# Antibody Fv design against a GST C-terminal domain-containing protein from Ktedonobacteraceae

Target sequence: MIMNRDNPSDPLTAFNAIVDQFLRECCTLGEQYTIEDSLLFANFHAYWKHITADTSYPALLGQFRVALTQRKFHATGGKRPTWHGITLR

Starting Fv, with heavy chain (HC) and light chain (LC) each numbered sequentially: VH: QVQLVQSGAEVKKPGASVKLSCKASGYTFTGYLMHWVRQAPGQSLEWLGWIYPGNGETQYSQKFQDRVTITRDTSARTSYMELSSLRSGDTAVYFCAREPSFAQPGYLAYWGKGTLVTVSS VL: DIQMTQSPDSLAVSLGERATINCKSSQSLSYYYDDLYFLAWYQQKPGQPPKVLIYWTSNRYSGVPDRFSASGSGTDFTLTISSLQAADVAVYYCHQSTPDTDTFGQGTKVEIK

Computed backbone of the complex, before any changes:
């Protein structure tokens, strides 16, 4: 389990650290993998709640999508976007 | 600077088809969902469907799925909506509208001015 | 197949008074787990396209005055205009967006009493 150990004043730094931890602990990377955004986000959100105990932070979707895009994952499709290069363990 | 420019008014007879256009500028056309919504005079907004111009994926309202086709031409940055087997109840203003971003889905921030389609004998 | 029902259909309110519009869905609007709802409110004046006021249940869109606020969860959603102005005479629509469909409410006409 990785929380924001430094308790930094920058919430975005803490958010990105938890994203990195989630990817490392809960995901499998590889060119052949795909996963629906809704399923991946639901698992990230559960992980976020477990790590931070913060149940009041439900509007993470946009931040999560930006964080994955910044790490060079890409999603395709309309309202049911599919991430490429990643899936859940 | 986002602009959605719609084609001009159409007059059609029952049984005909109409194909309307929505030309986009000021953004990367392939990256954003485009919706089509209509409104009969004095009536509610009705959602017709959306297209993801990046791959052409569509979804249609159940009410219209047998008669509506939404397409795009990525080189022209234009979406098209075709409605077939027209009837007088299809008289309406037809709007195209765009969601604000991939990160902020689920609402229509940018709207075209609409195209009036009149269906009469 | 989600139905969105607004109430009332029309509403006459004195200048400076509070206007309240309700929107009810036929089923829960959860898109992701927990209380994330893609529920929006639009204002439309005659001869114009709709303009978004509220997104994701309660967030005001850029440039929308503070007198507009909104809340809700599950199936019940509310738009409030805290002090009605002449410029607020319009038809107001709620709109839900789920992966399977988008649906508008039938609209609520707001007039000055």

The structures are models, so every effect on binding described here is a prediction rather than a measurement.

## 1. LC Y33F and T98S

LC Y33 in CDR-L1 lay against target A42, and the backbone of LC T98 in CDR-L3 hydrogen-bonded to target K79. The mutant underperformed in silico against the reference (the best design so far, here the starting Fv). LC F33 reached target F41, H45 and Y57, and LC S98 kept the backbone bond. LC Y31 lost its hydrogen bond to the target K79 backbone, which may have outweighed the new packing.

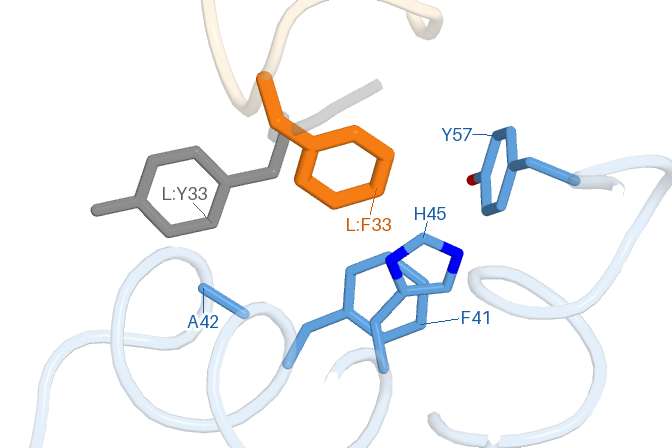
LC Y33F near target F41, A42, H45 and Y57, with the old side chain gray, the new one orange and target residues blue. Throughout, dashed lines are the polar contacts of just the one model drawn; the description keeps to bonds found in a majority of the models.

## 2. HC F102S and LC D34E

HC F102 in CDR-H3 nestled among target R65, A75, P81 and W83, and its backbone hydrogen-bonded to R65. LC D34 had no consistent contact. Predicted binding was greatly reduced, and the Fv could not be placed reliably. Serine probably left a largely nonpolar site unfilled, though neither change was tested alone.

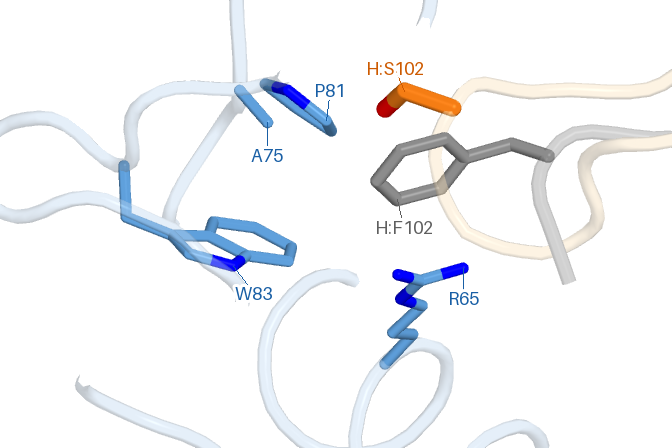
HC F102S with target R65, A75, P81 and W83.

## 3. LC Y32I, Y33F and D102N

LC Y32 hydrogen-bonded to target D37 and R65 and rested on S38, F41 and L61. LC Y33 touched target A42, and LC D102 formed a salt bridge with target K79. This was a far poorer predicted binder, with no dependable binding mode. Mutant 1 had stayed docked with Y33F, so losing the ring at LC 32 or the charge at LC 102 was the likelier cause.

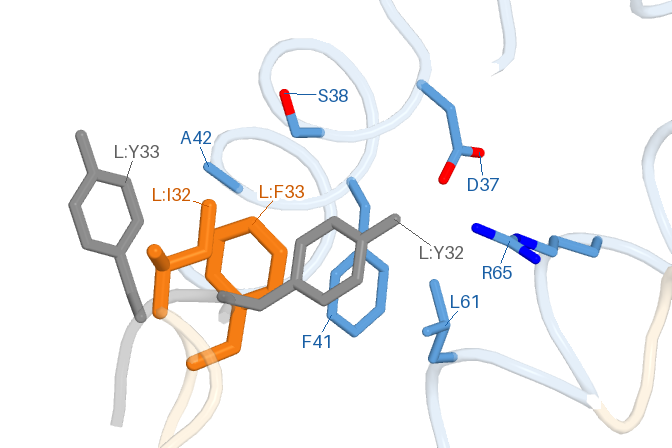
LC Y32I and Y33F with target D37, S38, F41, A42, L61 and R65.

## 4. HC F102Y and LC L36V

HC F102 occupied the site by target P81 and W83, while LC L36 in CDR-L1 leaned on target L61. The predicted effect was strongly negative, leaving the orientation uncertain. The added hydroxyl may have been hard to bury, or valine may have been too short to cover L61.

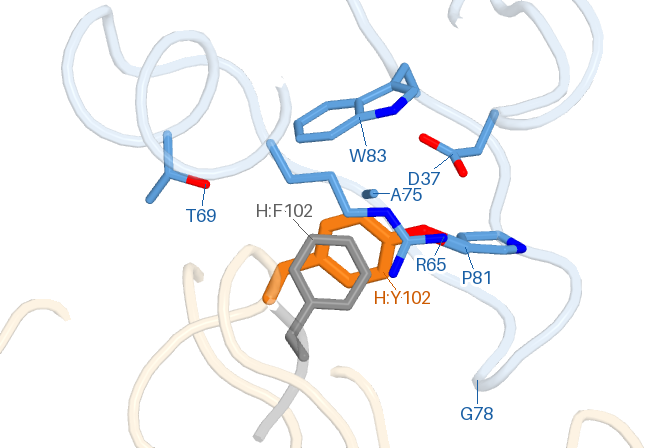
HC F102Y with target R65, T69, A75, P81 and W83.

## 5. LC Y31L, L36F and S97R

LC Y31 hydrogen-bonded to the target K79 backbone, LC L36 touched target L61, and LC S97 in CDR-L3 also hydrogen-bonded to K79. Predicted binding was much weaker, and no convincing complex emerged. Arginine would put bulk and positive charge beside the target lysine, a plausible cause, although the changes could not be separated.

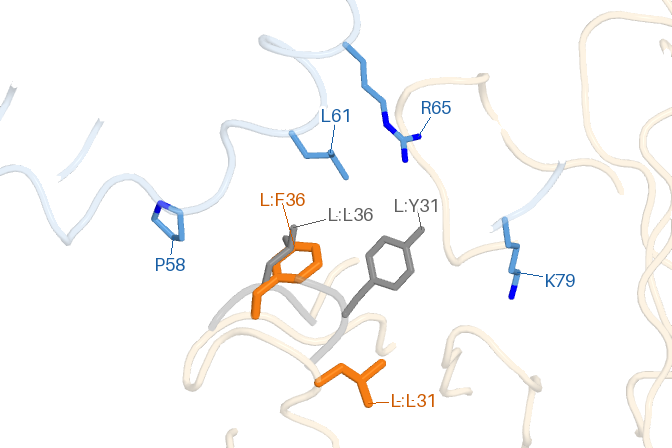
LC L36F and Y31L, laid onto the reference pose, with target P58, L61, R65 and K79.

## 6. HC N55D and LC L36F

HC N55 in CDR-H2 grazed target G77, and LC L36 sat against target L61. The mutant outperformed the reference in silico, and both changes were kept.

HC D55 still grazed G77, while LC F36 lightly touched P58 and L61. HC E99 gained a salt bridge to target K79, and HC P105 and LC W56 closed onto L61. These gains may have offset the loss of HC W50 and E57 contacts with target G78 and of the LC Y31 hydrogen bond.

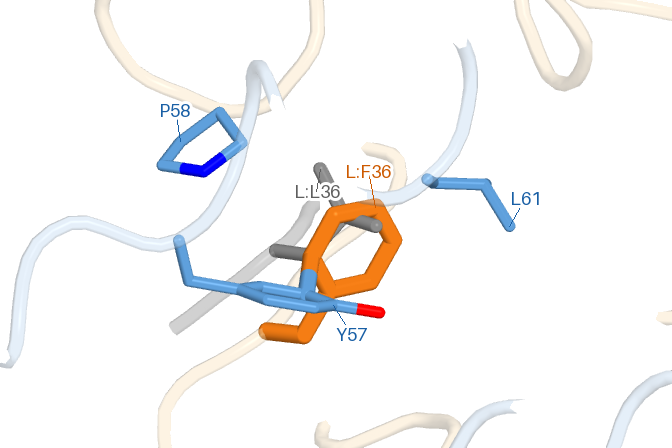
LC L36F with target Y57, P58 and L61.

## 7. LC F36H and S97R

LC F36 brushed target P58 and L61, and LC S97 hydrogen-bonded to target K79. Predicted binding fell sharply, with no trustworthy placement. Polar histidine may suit that nonpolar patch poorly, but S97R, shared with mutant 5, was also suspect.

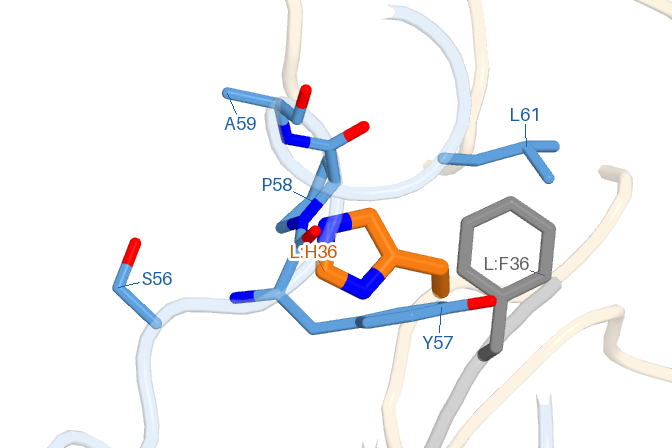
LC F36H, laid onto the reference pose, with target Y57, P58, A59 and L61.

## 8. HC E57Y and LC Y32S

HC E57 in CDR-H2 made only slight contact with target G78. LC Y32 bonded to target D37 and R65 and covered S38, F41 and L61. The mutant underperformed badly in silico and lacked a well-defined position. As in mutant 3, removing the LC 32 ring probably uncovered helical surface, though E57Y may have contributed.

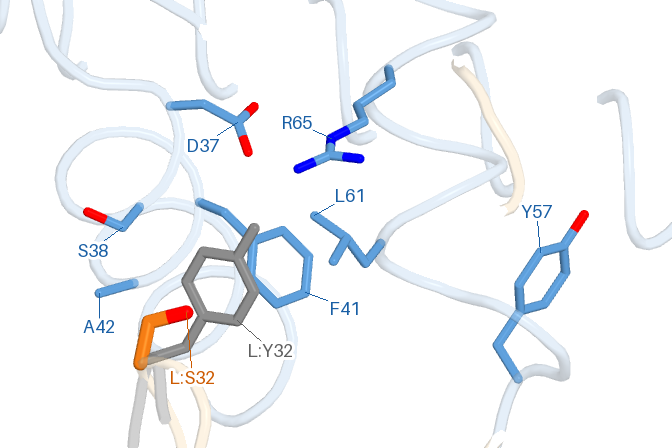
LC Y32S with target D37, S38, F41, L61 and R65.

## 9. HC P100K, LC D35G and LC T98S

Neither HC P100 in CDR-H3 nor LC D35 in CDR-L1 touched the target consistently, and LC T98 only skimmed target K79. Predicted binding improved, and this mutant became the reference. The new residues made no additional contacts, so the interface did not explain the gain. Removing a proline and adding a glycine may have let the loops settle differently.

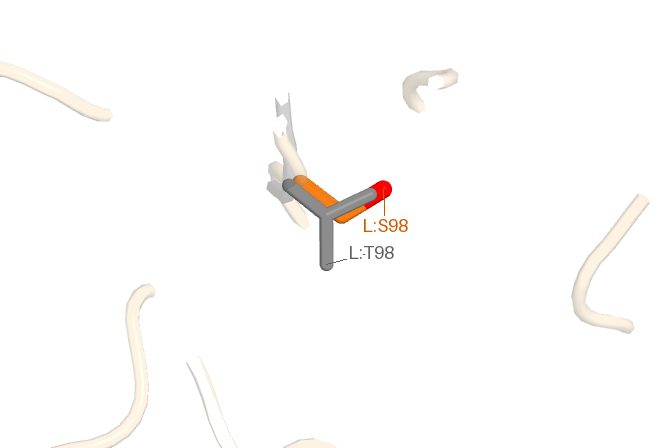
LC T98S, with no target residue close enough to be drawn.

## 10. HC F102N and LC S97Y

HC F102 still lay among target R65, A75, P81 and W83, and LC S97 still bonded to target K79. The result was a much poorer predicted binder that could not be docked with confidence. Asparagine likely could not replace the ring's nonpolar packing, and tyrosine may have crowded K79.

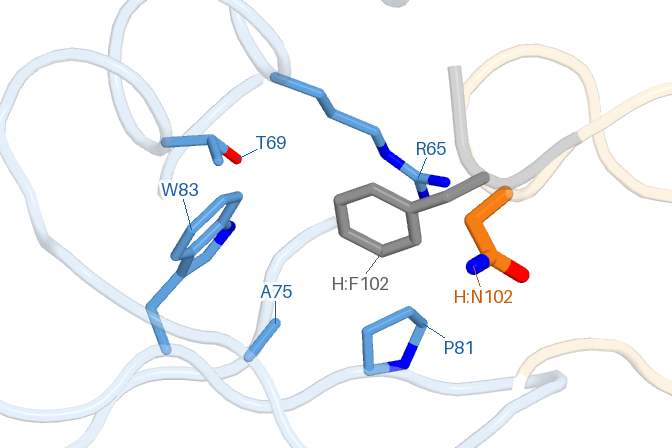
HC F102N, laid onto the reference pose, with target R65, T69, A75, P81 and W83.

## 11. LC Y32F and Y33F

In the current reference, LC Y32 touched only target S38, without its earlier hydrogen bonds, and LC Y33 touched target F41. Predicted binding was stronger, and both changes were carried forward.

LC F32 spread over target S38, F41 and L61, while LC F33 met F41, A42, H45 and Y57. Without hydroxyls, the rings apparently sat more snugly on the helices. Y33F had also appeared in mutants 1 and 3, so any benefit from it probably depended on the surrounding sequence.

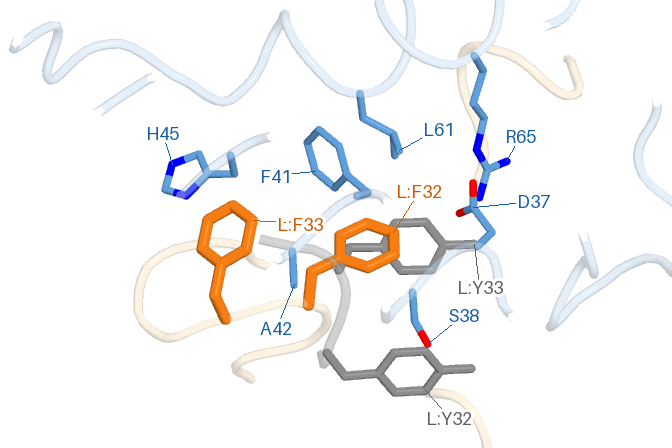
LC Y32F and Y33F with target S38, F41, A42, H45 and L61.

## 12. HC Y52I and LC F33R

HC Y52 in CDR-H2 lay over target G77 and G78, and LC F33 contacted target F41, A42, H45 and Y57. The predicted effect was heavily negative, and the binding mode became unclear. Both changes removed a ring: isoleucine may cover the flat glycine stretch poorly, and charged arginine may not suit the aromatic patch.

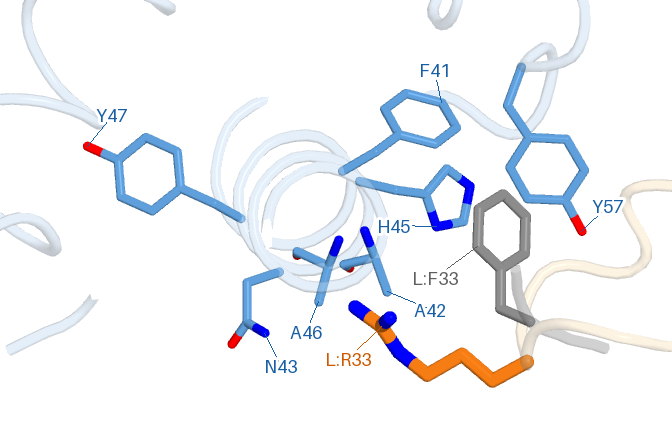
LC F33R, laid onto the reference pose, with target F41, A42, H45 and Y57.

## 13. LC F33W and P99E

LC F33 covered the patch around target F41 and H45, and the backbone of LC P99 in CDR-L3 hydrogen-bonded to target R80. Predicted binding was reduced. LC W33 merely brushed A42, suggesting that its larger ring did not fit. LC E99 bonded through its backbone to K79 instead, and R80 traded its salt bridge with HC E57 for one with LC D100.

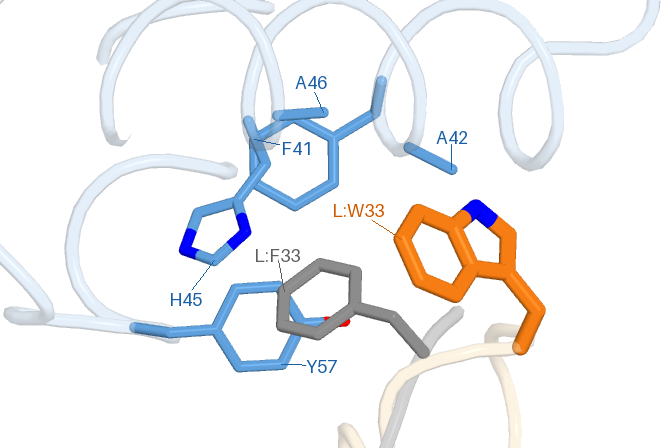
LC F33W with target F41, A42, H45 and Y57.

## 14. HC W50E and LC S97N

HC W50 in CDR-H2 pressed against target K79, and LC S97 hydrogen-bonded to the same lysine. The mutant underperformed by a wide margin in silico. HC E50 formed a salt bridge with K79, but LC N97 hardly reached it. Contacts from HC E57 and LC P99 to target R80, and from LC F36 to target L61, disappeared. The new charge pair apparently could not repay these losses.

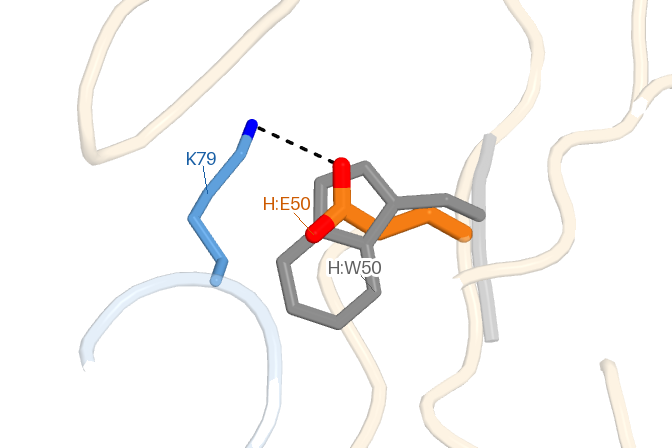
HC W50E with target K79.

## 15. LC G35A and S97Y

LC G35 lightly touched target Y57, and LC S97 held its hydrogen bond to target K79. Predicted binding was far weaker, with no credible docking. Alanine may have constrained CDR-L1, but this position had once held the larger aspartate, so crowding of K79 by tyrosine seemed likelier.

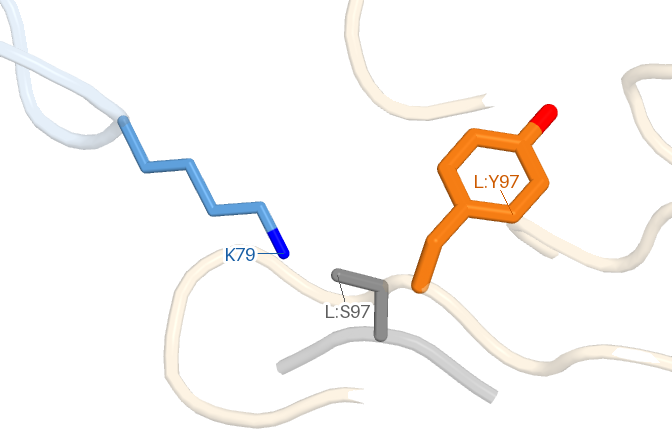
LC S97Y with target K79.

## The best design

Mutant 11 was the best overall, a far better predicted binder than the starting Fv, with a confidently modeled interface. It carried HC N55D and P100K, and LC Y32F, Y33F, D35G, L36F and T98S.

Final sequence: VH: QVQLVQSGAEVKKPGASVKLSCKASGYTFTGYLMHWVRQAPGQSLEWLGWIYPGDGETQYSQKFQDRVTITRDTSARTSYMELSSLRSGDTAVYFCAREKSFAQPGYLAYWGKGTLVTVSS VL: DIQMTQSPDSLAVSLGERATINCKSSQSLSYFFDGFYFLAWYQQKPGQPPKVLIYWTSNRYSGVPDRFSASGSGTDFTLTISSLQAADVAVYYCHQSSPDTDTFGQGTKVEIK

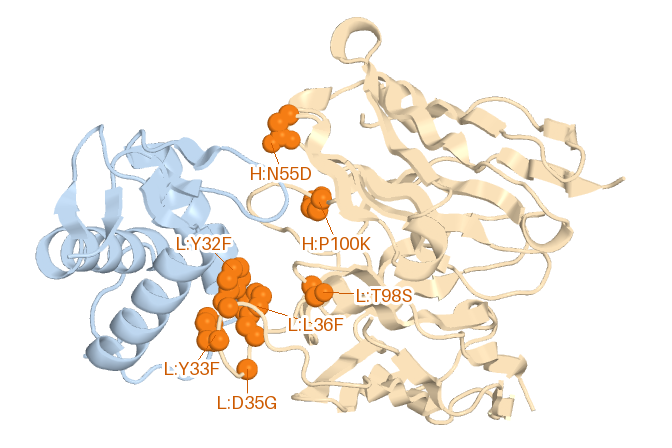
The final complex, with the target pale blue, the binder pale orange and the changed side chains as orange spheres.

## What the target wants

Because changes were always tested in groups, single-position preferences remain inferences.

On the target helices, the predictions favor phenylalanines at LC 32, 33 and 36, covering F41, A42, H45, Y57, P58 and L61, with HC P105, LC F38 and LC W56 also surrounding L61. They favor phenylalanine at HC 102 too, against target R65, A75, P81 and W83. Along the target's G77–R80 loop, they favor aromatic packing from HC Y52 and W50, a small serine at LC 97 bonding to K79, and acidic HC E57 paired with R80.

The predictions disfavor replacing HC F102, even with tyrosine, removing the ring at LC 32, placing arginine or tryptophan at LC 33, enlarging LC S97, and trading HC W50 for a salt bridge.